# Designing an antibody against a SnoaL-like domain

The target is a SnoaL-like domain protein from Rhodobacterales. The site spans helices, neighbouring loops and a little strand, mixing charged and nonpolar side chains.

Target sequence: MTTERARRVEWMAKEHAAAWSEGASQKIAELFAEHGTISVNGGEPHVGRAAIGENAKELLATFPGLVVHCRETRHAGDRAVFIWTLEGNHAETGNFVSLAGWHEWELNDDMQVKRCCGFFDAGDLERQIKGK

The binder is an antibody Fv, made of heavy chain (HC) and light chain (LC) variable domains.

Starting design: VH: QVQLVQSGAEVKKPGASVKVSCKASGYDFTRNHMHWVRQAPGQGLEWMGETYPGDGKTTYNEKFKGKATMTRDTSTSTAYMELSSLRSEDTAVYYCTIKDRYTDKSGYWGQGTLVTVSS VL: DIVMTQTPLSLSVTPGQPASISCRSSQSVEFLGMFDNLEWYLQKPGQSPKLLIYKATDRASGVPDRFSGSGSGTDFTLKISRVEAEDVGVYYCFQRKASSSTFGQGTKLEIK

Modelled complex:
């Protein structure tokens, strides 16, 4: 039970990272429950698959050809942590960025994400975008 | 020093097309998105779309897909916006605009081009 | 598409008095928890629009400090601490995303 759930969480995280790396905003949104949410760095949540897909499209447009790697996963009950790295070039400045961060997931009974909170160092990202 | 200079006013009949130009100077034309905005008489501003002049990739407001065509000529640093199958409701002032890519503090607008569509 | 809703649509202010304009977006305009993709523009009669505020809170070059922006996510406010005659015109909020951009309906400010 726990080992099977751990393998499923790892598979979800790897598929999600692949969806980001493929630029597949619909696949990115399909990780989530119909009314699932994502918030980043404590900001306003994006609610529902349509909004989550539009948020993904915005990030993909900002960093064309971005690559996301799943580095680790953890889980406990209906909660999971997806530890990722992200790299790419900023569309406007051309500068290379490389980030580490994580998602905290709350899962429903169908193993869809009903709440996601994403975290990374926003100040560091801004410095890298400007080439500092 | 940044300037966006647009082509002059046009009067057109319904069914015709019009091509508005926006000549840019004072910055790297290929590395700043060029936006097009319209304003019908007595109405608010309406975003039409944008072009990245470096590769010519364009994002249209869905309302204007099939109606507007945005292009550029990097050799002359000029952006173009063409409207097809003109109708009277296309009467408006059309603006080009950019945001300074090196600072967030500045934006620049063309002087506007009045397009009048009347029978 | 993100809908930007301004209130009020019209505002009449005695010179020297404050003014406040609200802008609400149908979805968050926050970029990655870094800043809000929200701008304020003023279009004076017969002129092209001019940038007043970017990133929801930051004044553009040359904009007097009587103009201030506040808010985050979906709810934003432009304030003028003391309205002057030169402030007459139409104020627009504008969300600027890489995939799509949208203006609010505009708020006409007049001197009473």
């Amino acid at each position: 039970m726990t080992t099977e759930r751990a393998r499923r969480v790892e598979w979800m995280a790897k598929e999600h990272a692949a969806a980001w790396s493929e630029g597949a905003s619909q696949k990115i949104a399909e990780l989530f429950a119909e009314h699932g949410t994502i918030s980043v760095n404590g900001g306003e949540p994006h609610v529902g698959r349509a909004a989550i897909g539009e948020n993904a499209k915005e990030l993909l447009a900002t960093f064309p050809g971005l690559v996301v790697h799943c580095r680790e996963t953890r889980h406990a009950g209906d909660r999971a942590v997806f530890i990722w790295t992200l790299e790419g070039n900023h569309a406007e400045t051309g500068n290379f960025v490389s980030l580490a961060g994580w998602h905290e997931w709350e899962l429903n009974d169908d193993m869809q994400v009903k709440r996601c909170c994403g975290f990374f160092d926003a100040g560091d990202l801004e410095r890298q975008i400007k080439g500092k | 020093q940044v300037q966006l200079v647009q082509s002059g006013a046009e009067v057109k009949k319904p069914g015709a097309s019009v091509k508005v130009s926006c000549k840019a100077s004072g910055y790297d034309f290929t590395r700043n998105h060029m936006h097009w905005v319209r304003q019908a008489p007595g109405q608010g501003l309406e975003w039409m779309g944008e072009t990245y002049p470096g590769d010519g990739k364009t994002t249209y407001n869905e309302k204007f897909k099939g109606k507007a065509t945005m292009t550029r000529d990097t050799s002359t640093s000029t952006a173009y916006m063409e409207l097809s199958s003109l109708r009277s409701e296309d009467t408006a002032v059309y603006y080009c605009t950019i945001k300074d890519r090196y600072t967030d503090k500045s934006g620049y607008w063309g002087q506007g081009t009045l397009v009048t569509v009347s029978s | 598409d993100i809908v930007m809703t301004q209130t009020p649509l019209s505002l009449s202010v005695t010179p020297g008095q404050p003014a406040s304009i609200s802008c609400r977006s149908s979805q968050s305009v926050e970029f990655l928890g870094m800043f809000d993709n929200l701008e304020w523009y003023l279009q004076k009669p017969g002129q092209s629009p001019k940038l007043l505020i970017y990133k929801a809170t930051d004044r553009a070059s040359g904009v007097p400090d009587r103009f201030s922006g506040s808010g985050s996510g979906t709810d934003f406010t432009l304030k003028i601490s003391r309205v002057e005659a030169e402030d007459v015109g139409v104020y627009y909020c504008f969300q600027r995303k890489a995939s799509s951009s949208t203006f609010g309906q505009g708020t006409k400010l007049e001197i009473k």

All structures and binding outcomes here are computer predictions, not measurements. Each step makes one or more swaps in the parent, the best design so far. Binder residues carry HC or LC and are numbered sequentially along each chain, not by an antibody scheme. Residues without a chain label belong to the target.

## 1. LC positions 33 and 97

With LC glycine 33 to lysine and LC lysine 97 to histidine, where does the variant land relative to the parent?

Prediction: Below it.

In the parent, LC Gly33 in CDR-L1 grazes Val40 and Asn41, while LC Lys97 in CDR-L3 rests against Glu58. The variant has no reliable pose. Crowding at the glycine or loss of charge near Glu58 could be responsible.

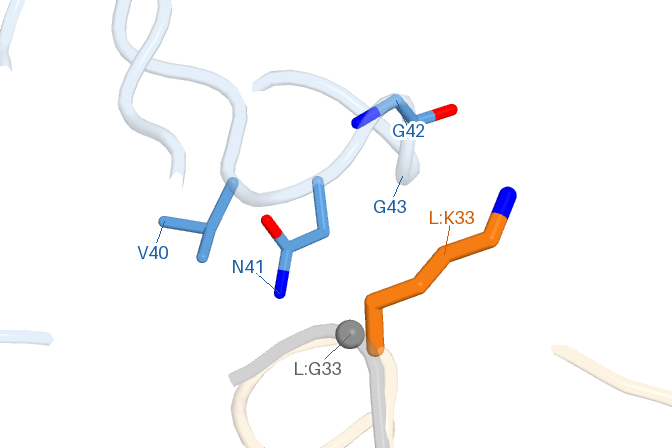
LC glycine 33 to lysine near target Val40, Asn41, Gly42 and Gly43, with the old side chain gray, the new one orange and target residues blue. Throughout, dashed lines are the polar contacts of just the one model drawn; the text follows the consensus of the predictions, so the two can differ.

## 2. LC position 34

Which way does LC methionine 34 to valine move binding?

Prediction: Downward.

LC Met34 in CDR-L1 lies against helical Ala122, Leu125 and Glu126. With valine, the binder cannot be placed confidently. A short, branched side chain probably fits this surface less well than flexible methionine.

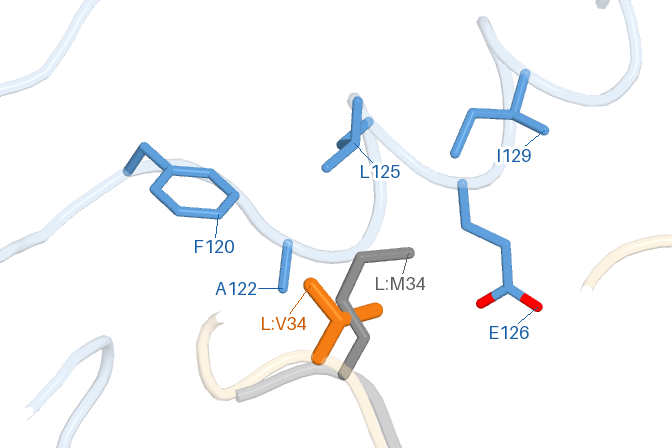
LC methionine 34 to valine beside target Phe120, Ala122, Leu125, Glu126 and Ile129.

## 3. LC position 37

Does LC asparagine 37 to arginine sacrifice binding strength?

Prediction: Yes, strength is lost.

LC Asn37 in CDR-L1 only brushes Glu58. Arginine could in principle pair with that acid, but no dependable pose emerges. Its bulk may outweigh its favorable charge.

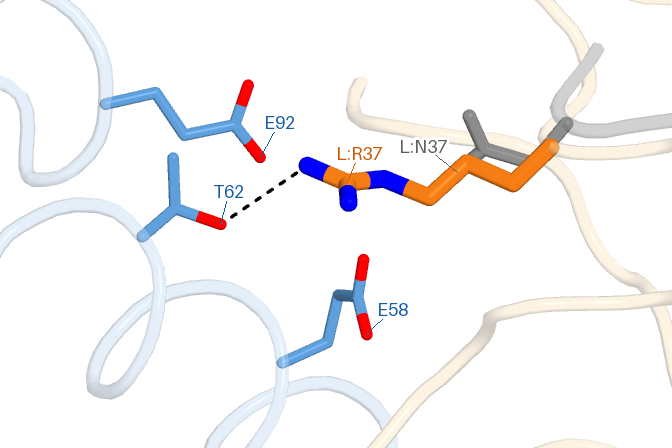
LC asparagine 37 to arginine near target Glu58, Thr62 and Glu92.

## 4. LC position 31

With LC phenylalanine 31 to leucine, does binding drop?

Prediction: Yes, it drops.

The CDR-L1 ring sits on Glu58 and Thr62 of a target helix. Leucine is also nonpolar, yet leaves the pose uncertain, suggesting that the broad aromatic face matters.

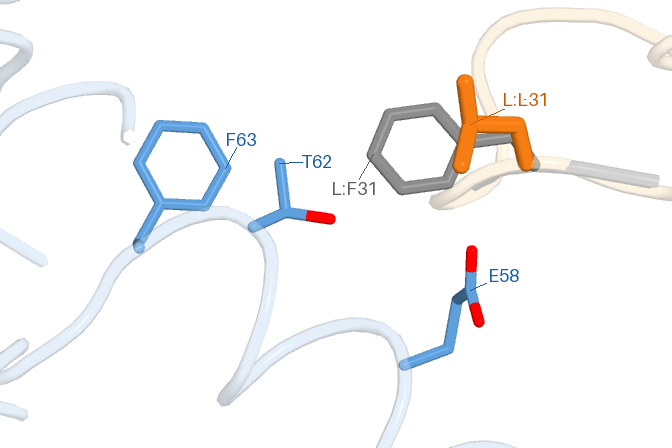
LC phenylalanine 31 to leucine beside target Glu58, Thr62 and Phe63.

## 5. HC position 32

Does HC asparagine 32 to glycine weaken or strengthen the grip?

Prediction: It strengthens it, and the variant becomes the parent.

Neither residue makes lasting target contact from this CDR-H1 position. Elsewhere, HC His33 gains a hydrogen bond to Glu92 and HC Tyr102 settles against His90 and Ile129, while LC Leu32 leaves Phe120. The benefit looks indirect, perhaps because glycine lets the loops adjust.

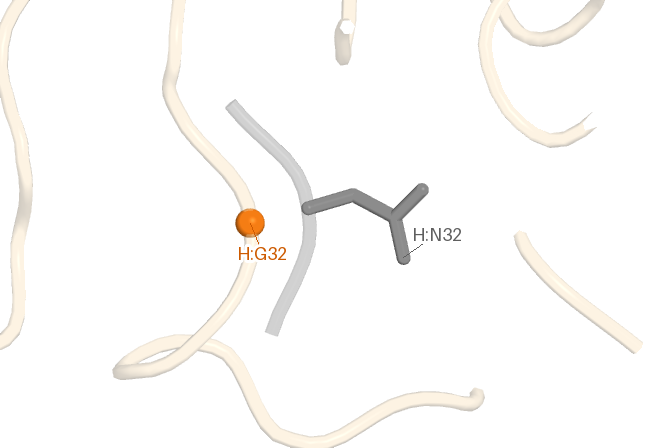
HC asparagine 32 to glycine, with no target residue close enough to draw.

## 6. HC position 52 and LC position 98

Where do HC tyrosine 52 to glutamate and LC alanine 98 to glutamate place the design against the parent?

Prediction: Far below it.

HC Tyr52 in CDR-H2 touches Ala91 and hydrogen bonds to its backbone. LC Ala98 in CDR-L3 nestles against Glu58, bonding to it through its own backbone. The variant has no trustworthy pose. Losing the ring or putting an acid beside Glu58 could each hurt.

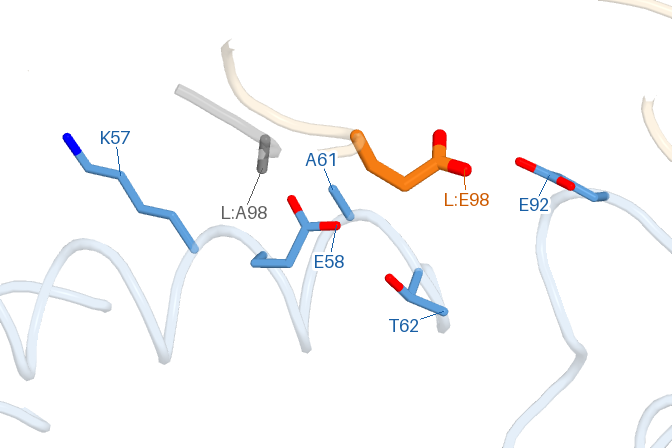
LC alanine 98 to glutamate near target Lys57, Glu58, Ala61, Thr62 and Glu92.

## 7. LC position 31

In which direction does LC phenylalanine 31 to glutamate shift binding?

Prediction: Sharply downward.

The ring that covers Glu58 and Thr62 is gone, and no convincing pose remains. Like leucine, glutamate lacks an aromatic face. It probably also repels Glu58, which would explain the larger loss.

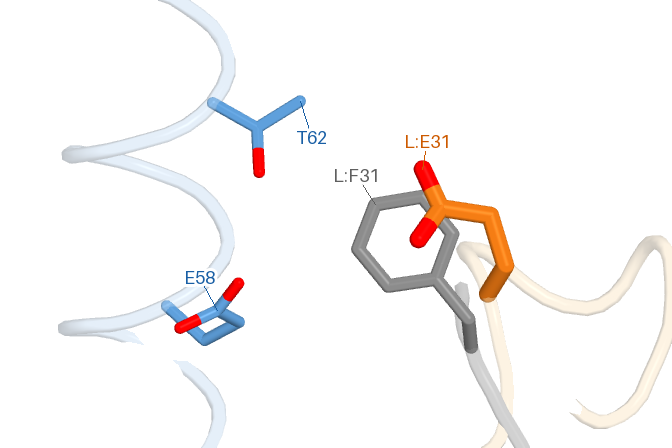
LC phenylalanine 31 to glutamate beside target Glu58 and Thr62.

## 8. LC positions 33 and 34

Do LC glycine 33 to proline and LC methionine 34 to phenylalanine cost binding strength?

Prediction: Yes, a great deal.

In this parent, LC Gly33 skims Val40, Asn41 and Ala122, and LC Met34 meets Leu125, Glu126 and Ile129. The variant's placement is unresolved. Proline restricts the backbone and phenylalanine adds rigid bulk, so either might spoil the fit of CDR-L1.

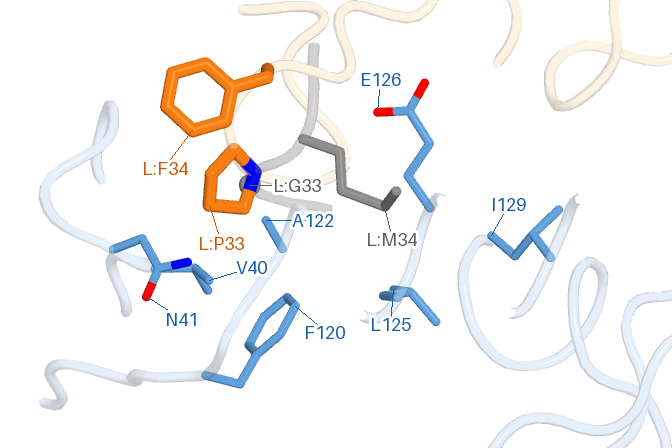
LC glycine 33 to proline and LC methionine 34 to phenylalanine near target Val40, Asn41, Phe120, Ala122, Leu125, Glu126 and Ile129.

## 9. LC position 28

Does binding fall with LC serine 28 to arginine?

Prediction: Yes, it falls.

LC Ser28 in CDR-L1 leans on Glu44. Arginine keeps that contact and adds hydrogen bonds to the backbone of Glu44 and Pro45. The contacts do not explain the loss, a reminder that extra bonds need not improve a design.

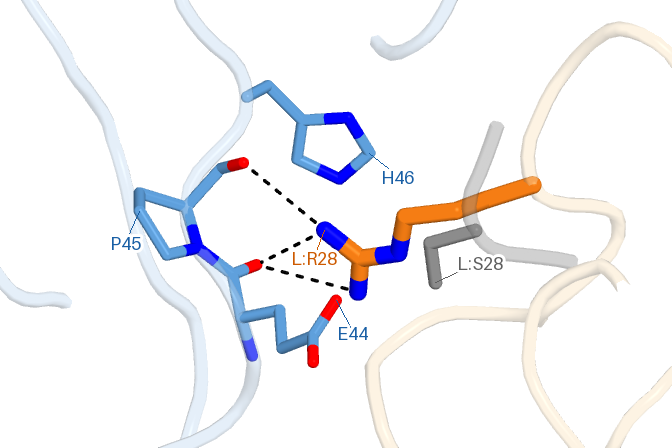
LC serine 28 to arginine beside target Glu44, Pro45 and His46.

## 10. HC positions 30 and 101

Do HC threonine 30 to phenylalanine and HC arginine 101 to methionine loosen or tighten the grip?

Prediction: They loosen it greatly.

HC Thr30 in CDR-H1 has no persistent target contact, whereas HC Arg101 in CDR-H3 forms salt bridges with Glu58 and Glu92. The variant yields no credible pose. Methionine cannot make those bridges, but this pairing does not isolate their value.

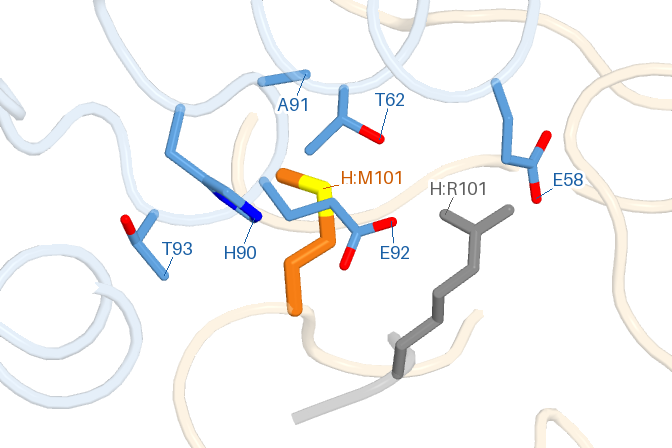
HC arginine 101 to methionine, laid onto the parent's pose, near target Glu58, Thr62, His90, Ala91, Glu92 and Thr93.

## 11. HC position 99 and LC position 96

Where does the variant with HC lysine 99 to glutamate and LC arginine 96 to leucine stand against the parent?

Prediction: Far below it.

HC Lys99 in CDR-H3 lies at the edge of Glu92, and LC Arg96 in CDR-L3 forms a salt bridge with it. No reliable pose survives. Together the swaps remove positive charge and add negative charge near this acid, a likely penalty.

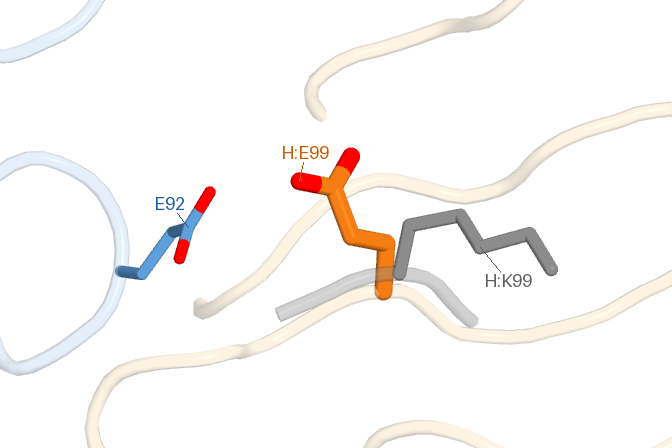
HC lysine 99 to glutamate, laid onto the parent's pose, near target Glu92.

## 12. HC position 30

Which way does binding go with HC threonine 30 to phenylalanine alone?

Prediction: Steeply downward.

The threonine has no steady target partner, yet the variant cannot be docked with confidence. Contacts offer no explanation, though the ring might distort CDR-H1. This swap alone could account for step 10, leaving the value of HC Arg101 open.

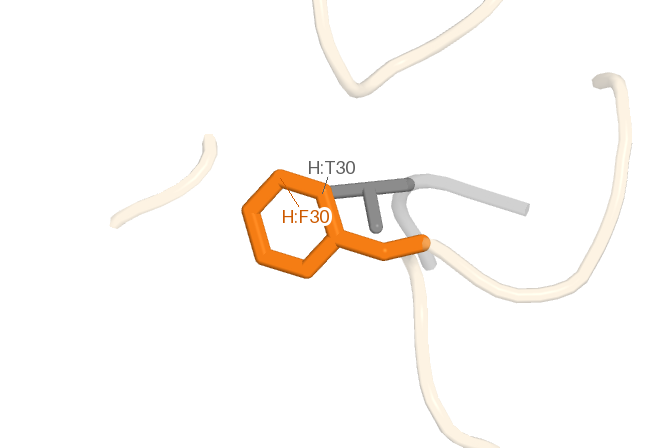
HC threonine 30 to phenylalanine, laid onto the parent's pose, with no target residue close enough to draw.

## 13. LC position 32

Does LC leucine 32 to glutamate give up binding strength?

Prediction: Yes, it does.

LC Leu32 in CDR-L1 tucks against Leu59 and Thr62. With glutamate, the pose becomes doubtful. Pressing a charge onto this largely nonpolar patch probably costs hydration without supplying a partner.

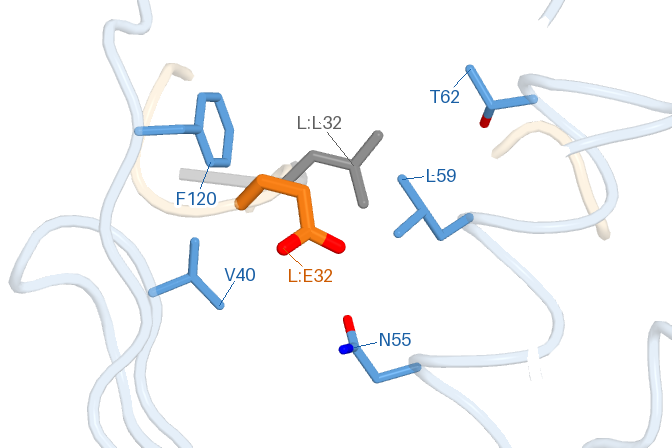
LC leucine 32 to glutamate near target Val40, Asn55, Leu59, Thr62 and Phe120.

## 14. HC position 100

With HC aspartate 100 to phenylalanine, does binding decline?

Prediction: No, it climbs steeply, and this becomes the parent.

The CDR-H3 aspartate sits close to Glu92, acid against acid. Phenylalanine packs against that residue instead, probably trading repulsion for useful contact. HC Tyr102 gains packing and a backbone hydrogen bond with Glu92, and HC Tyr52 reaches Pro64, although HC His33 loses its bond to Glu92.

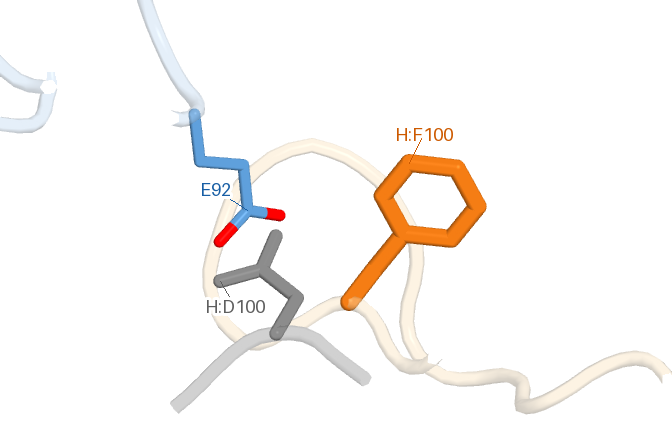
HC aspartate 100 to phenylalanine beside target Glu92.

## 15. LC position 30

Does LC glutamate 30 to aspartate weaken or strengthen the hold?

Prediction: It strengthens it, and the swap is kept.

Both CDR-L1 residues touch Gly43. Glutamate bonds to the backbone of Glu44, whereas aspartate uses its own backbone to bond with His46. LC Ser28 now bonds to the Glu44 backbone and meets His46, while HC Tyr52 loses packing on Pro64 and Ala91. With charge unchanged, the shorter side chain seems to fit this loop better.

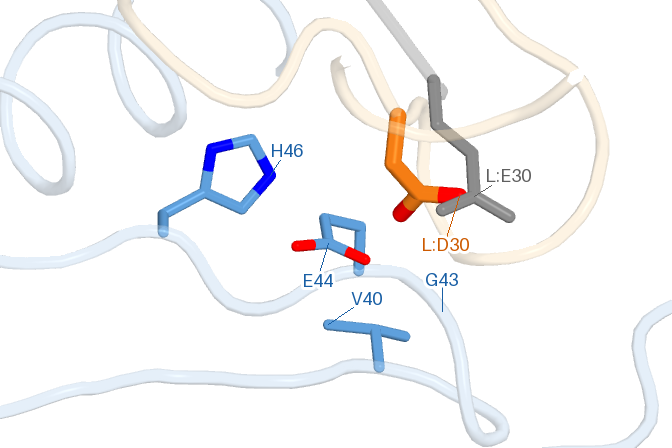
LC glutamate 30 to aspartate near target Val40, Gly43, Glu44 and His46.

## 16. HC positions 99 and 106

Where do HC lysine 99 to phenylalanine and HC serine 106 to alanine leave the design relative to the parent?

Prediction: Above it, and both swaps carry forward.

In CDR-H3, HC position 99 still only grazes Glu92, and HC position 106 stays clear of the target. However, HC Gly32 gains a backbone-to-backbone hydrogen bond with Ala91, HC Arg31 meets Gly94 and HC His33 meets Ala61, while HC Arg101 stops packing against Glu92. The loops may be resettling, but neither swap can take the credit alone. Positive charge at HC position 99 appears dispensable in this parent.

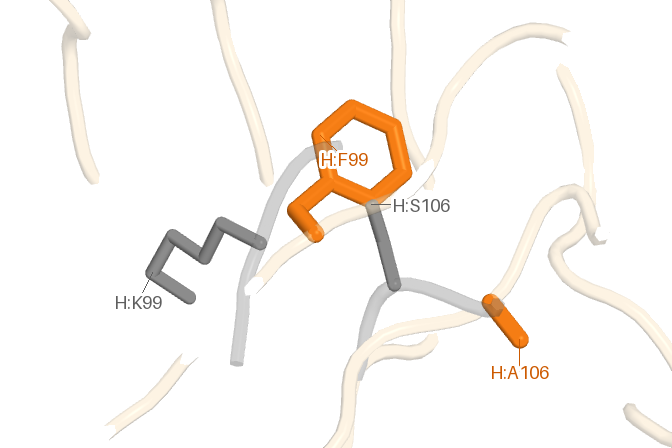
HC lysine 99 to phenylalanine and HC serine 106 to alanine, with no target residue close enough to draw.

## 17. HC position 53 and LC position 34

In which direction do HC proline 53 to leucine and LC methionine 34 to isoleucine take binding?

Prediction: Downward, so the parent stays.

HC position 53 in CDR-H2 has no stable target contact either way. LC Ile34 keeps methionine's contacts with Phe120, Ala122 and Glu126 but misses Leu125. LC Lys97 gains a salt bridge with Glu58, while HC Tyr52 and LC Ser28 lose their bonds to the target backbone. The result echoes valine in step 2, though the proline swap may contribute.

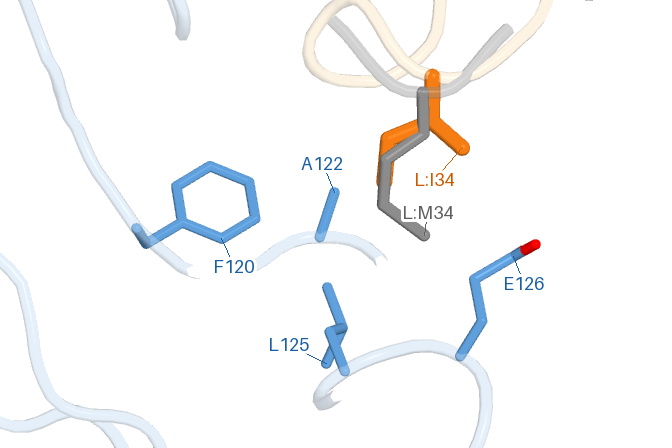
LC methionine 34 to isoleucine beside target Phe120, Ala122, Leu125 and Glu126.

## The resulting design

The best design comes from step 16. It carries HC Gly32, HC Phe99, HC Phe100, HC Ala106 and LC Asp30, and is predicted to bind far better than the start, with a confidently modelled interface.

Final design: VH: QVQLVQSGAEVKKPGASVKVSCKASGYDFTRGHMHWVRQAPGQGLEWMGETYPGDGKTTYNEKFKGKATMTRDTSTSTAYMELSSLRSEDTAVYYCTIFFRYTDKAGYWGQGTLVTVSS VL: DIVMTQTPLSLSVTPGQPASISCRSSQSVDFLGMFDNLEWYLQKPGQSPKLLIYKATDRASGVPDRFSGSGSGTDFTLKISRVEAEDVGVYYCFQRKASSSTFGQGTKLEIK

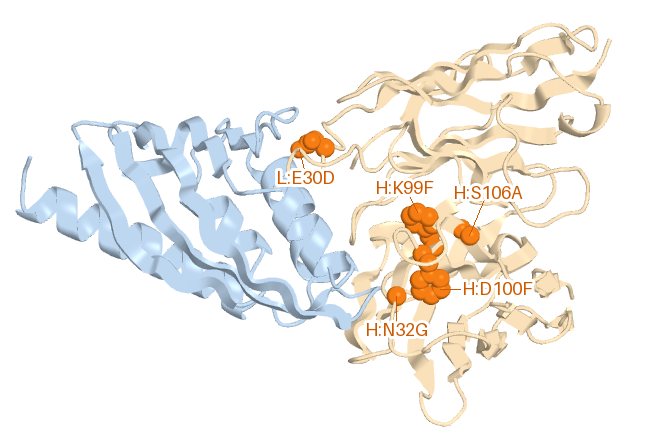
The final complex, with the target pale blue, the binder pale orange and side chains that differ from the start as orange spheres.

## What this target wants

Around Glu92, the predictions favor aromatic packing and hydrogen bonds. HC Phe100 and HC Tyr102 lie against it, and the backbone from HC Arg101 to HC Thr103 bonds to it. HC Tyr52 and the small HC Gly32 engage neighbouring Ala91.

In CDR-L1, they favor an aromatic LC Phe31 on the Glu58 helix, a nonpolar LC Leu32 against Val40, Leu59 and Phe120, and a flexible LC Met34 reaching Leu125. Short polar residues suit LC Ser28 and LC Asp30 beside Glu44 and His46, and LC Asn37 beside Glu58. LC Gly33 bonds to the Val40 backbone, though it is never swapped alone. CDR-L3 adds hydrogen bonds to Glu54, Lys57 and Glu58.

The predictions disfavor acids facing Glu58, Glu92 or the Leu59 patch, arginine at LC positions 28 and 37 despite nearby target acids, and phenylalanine at HC position 30, even though the threonine there makes no steady contact.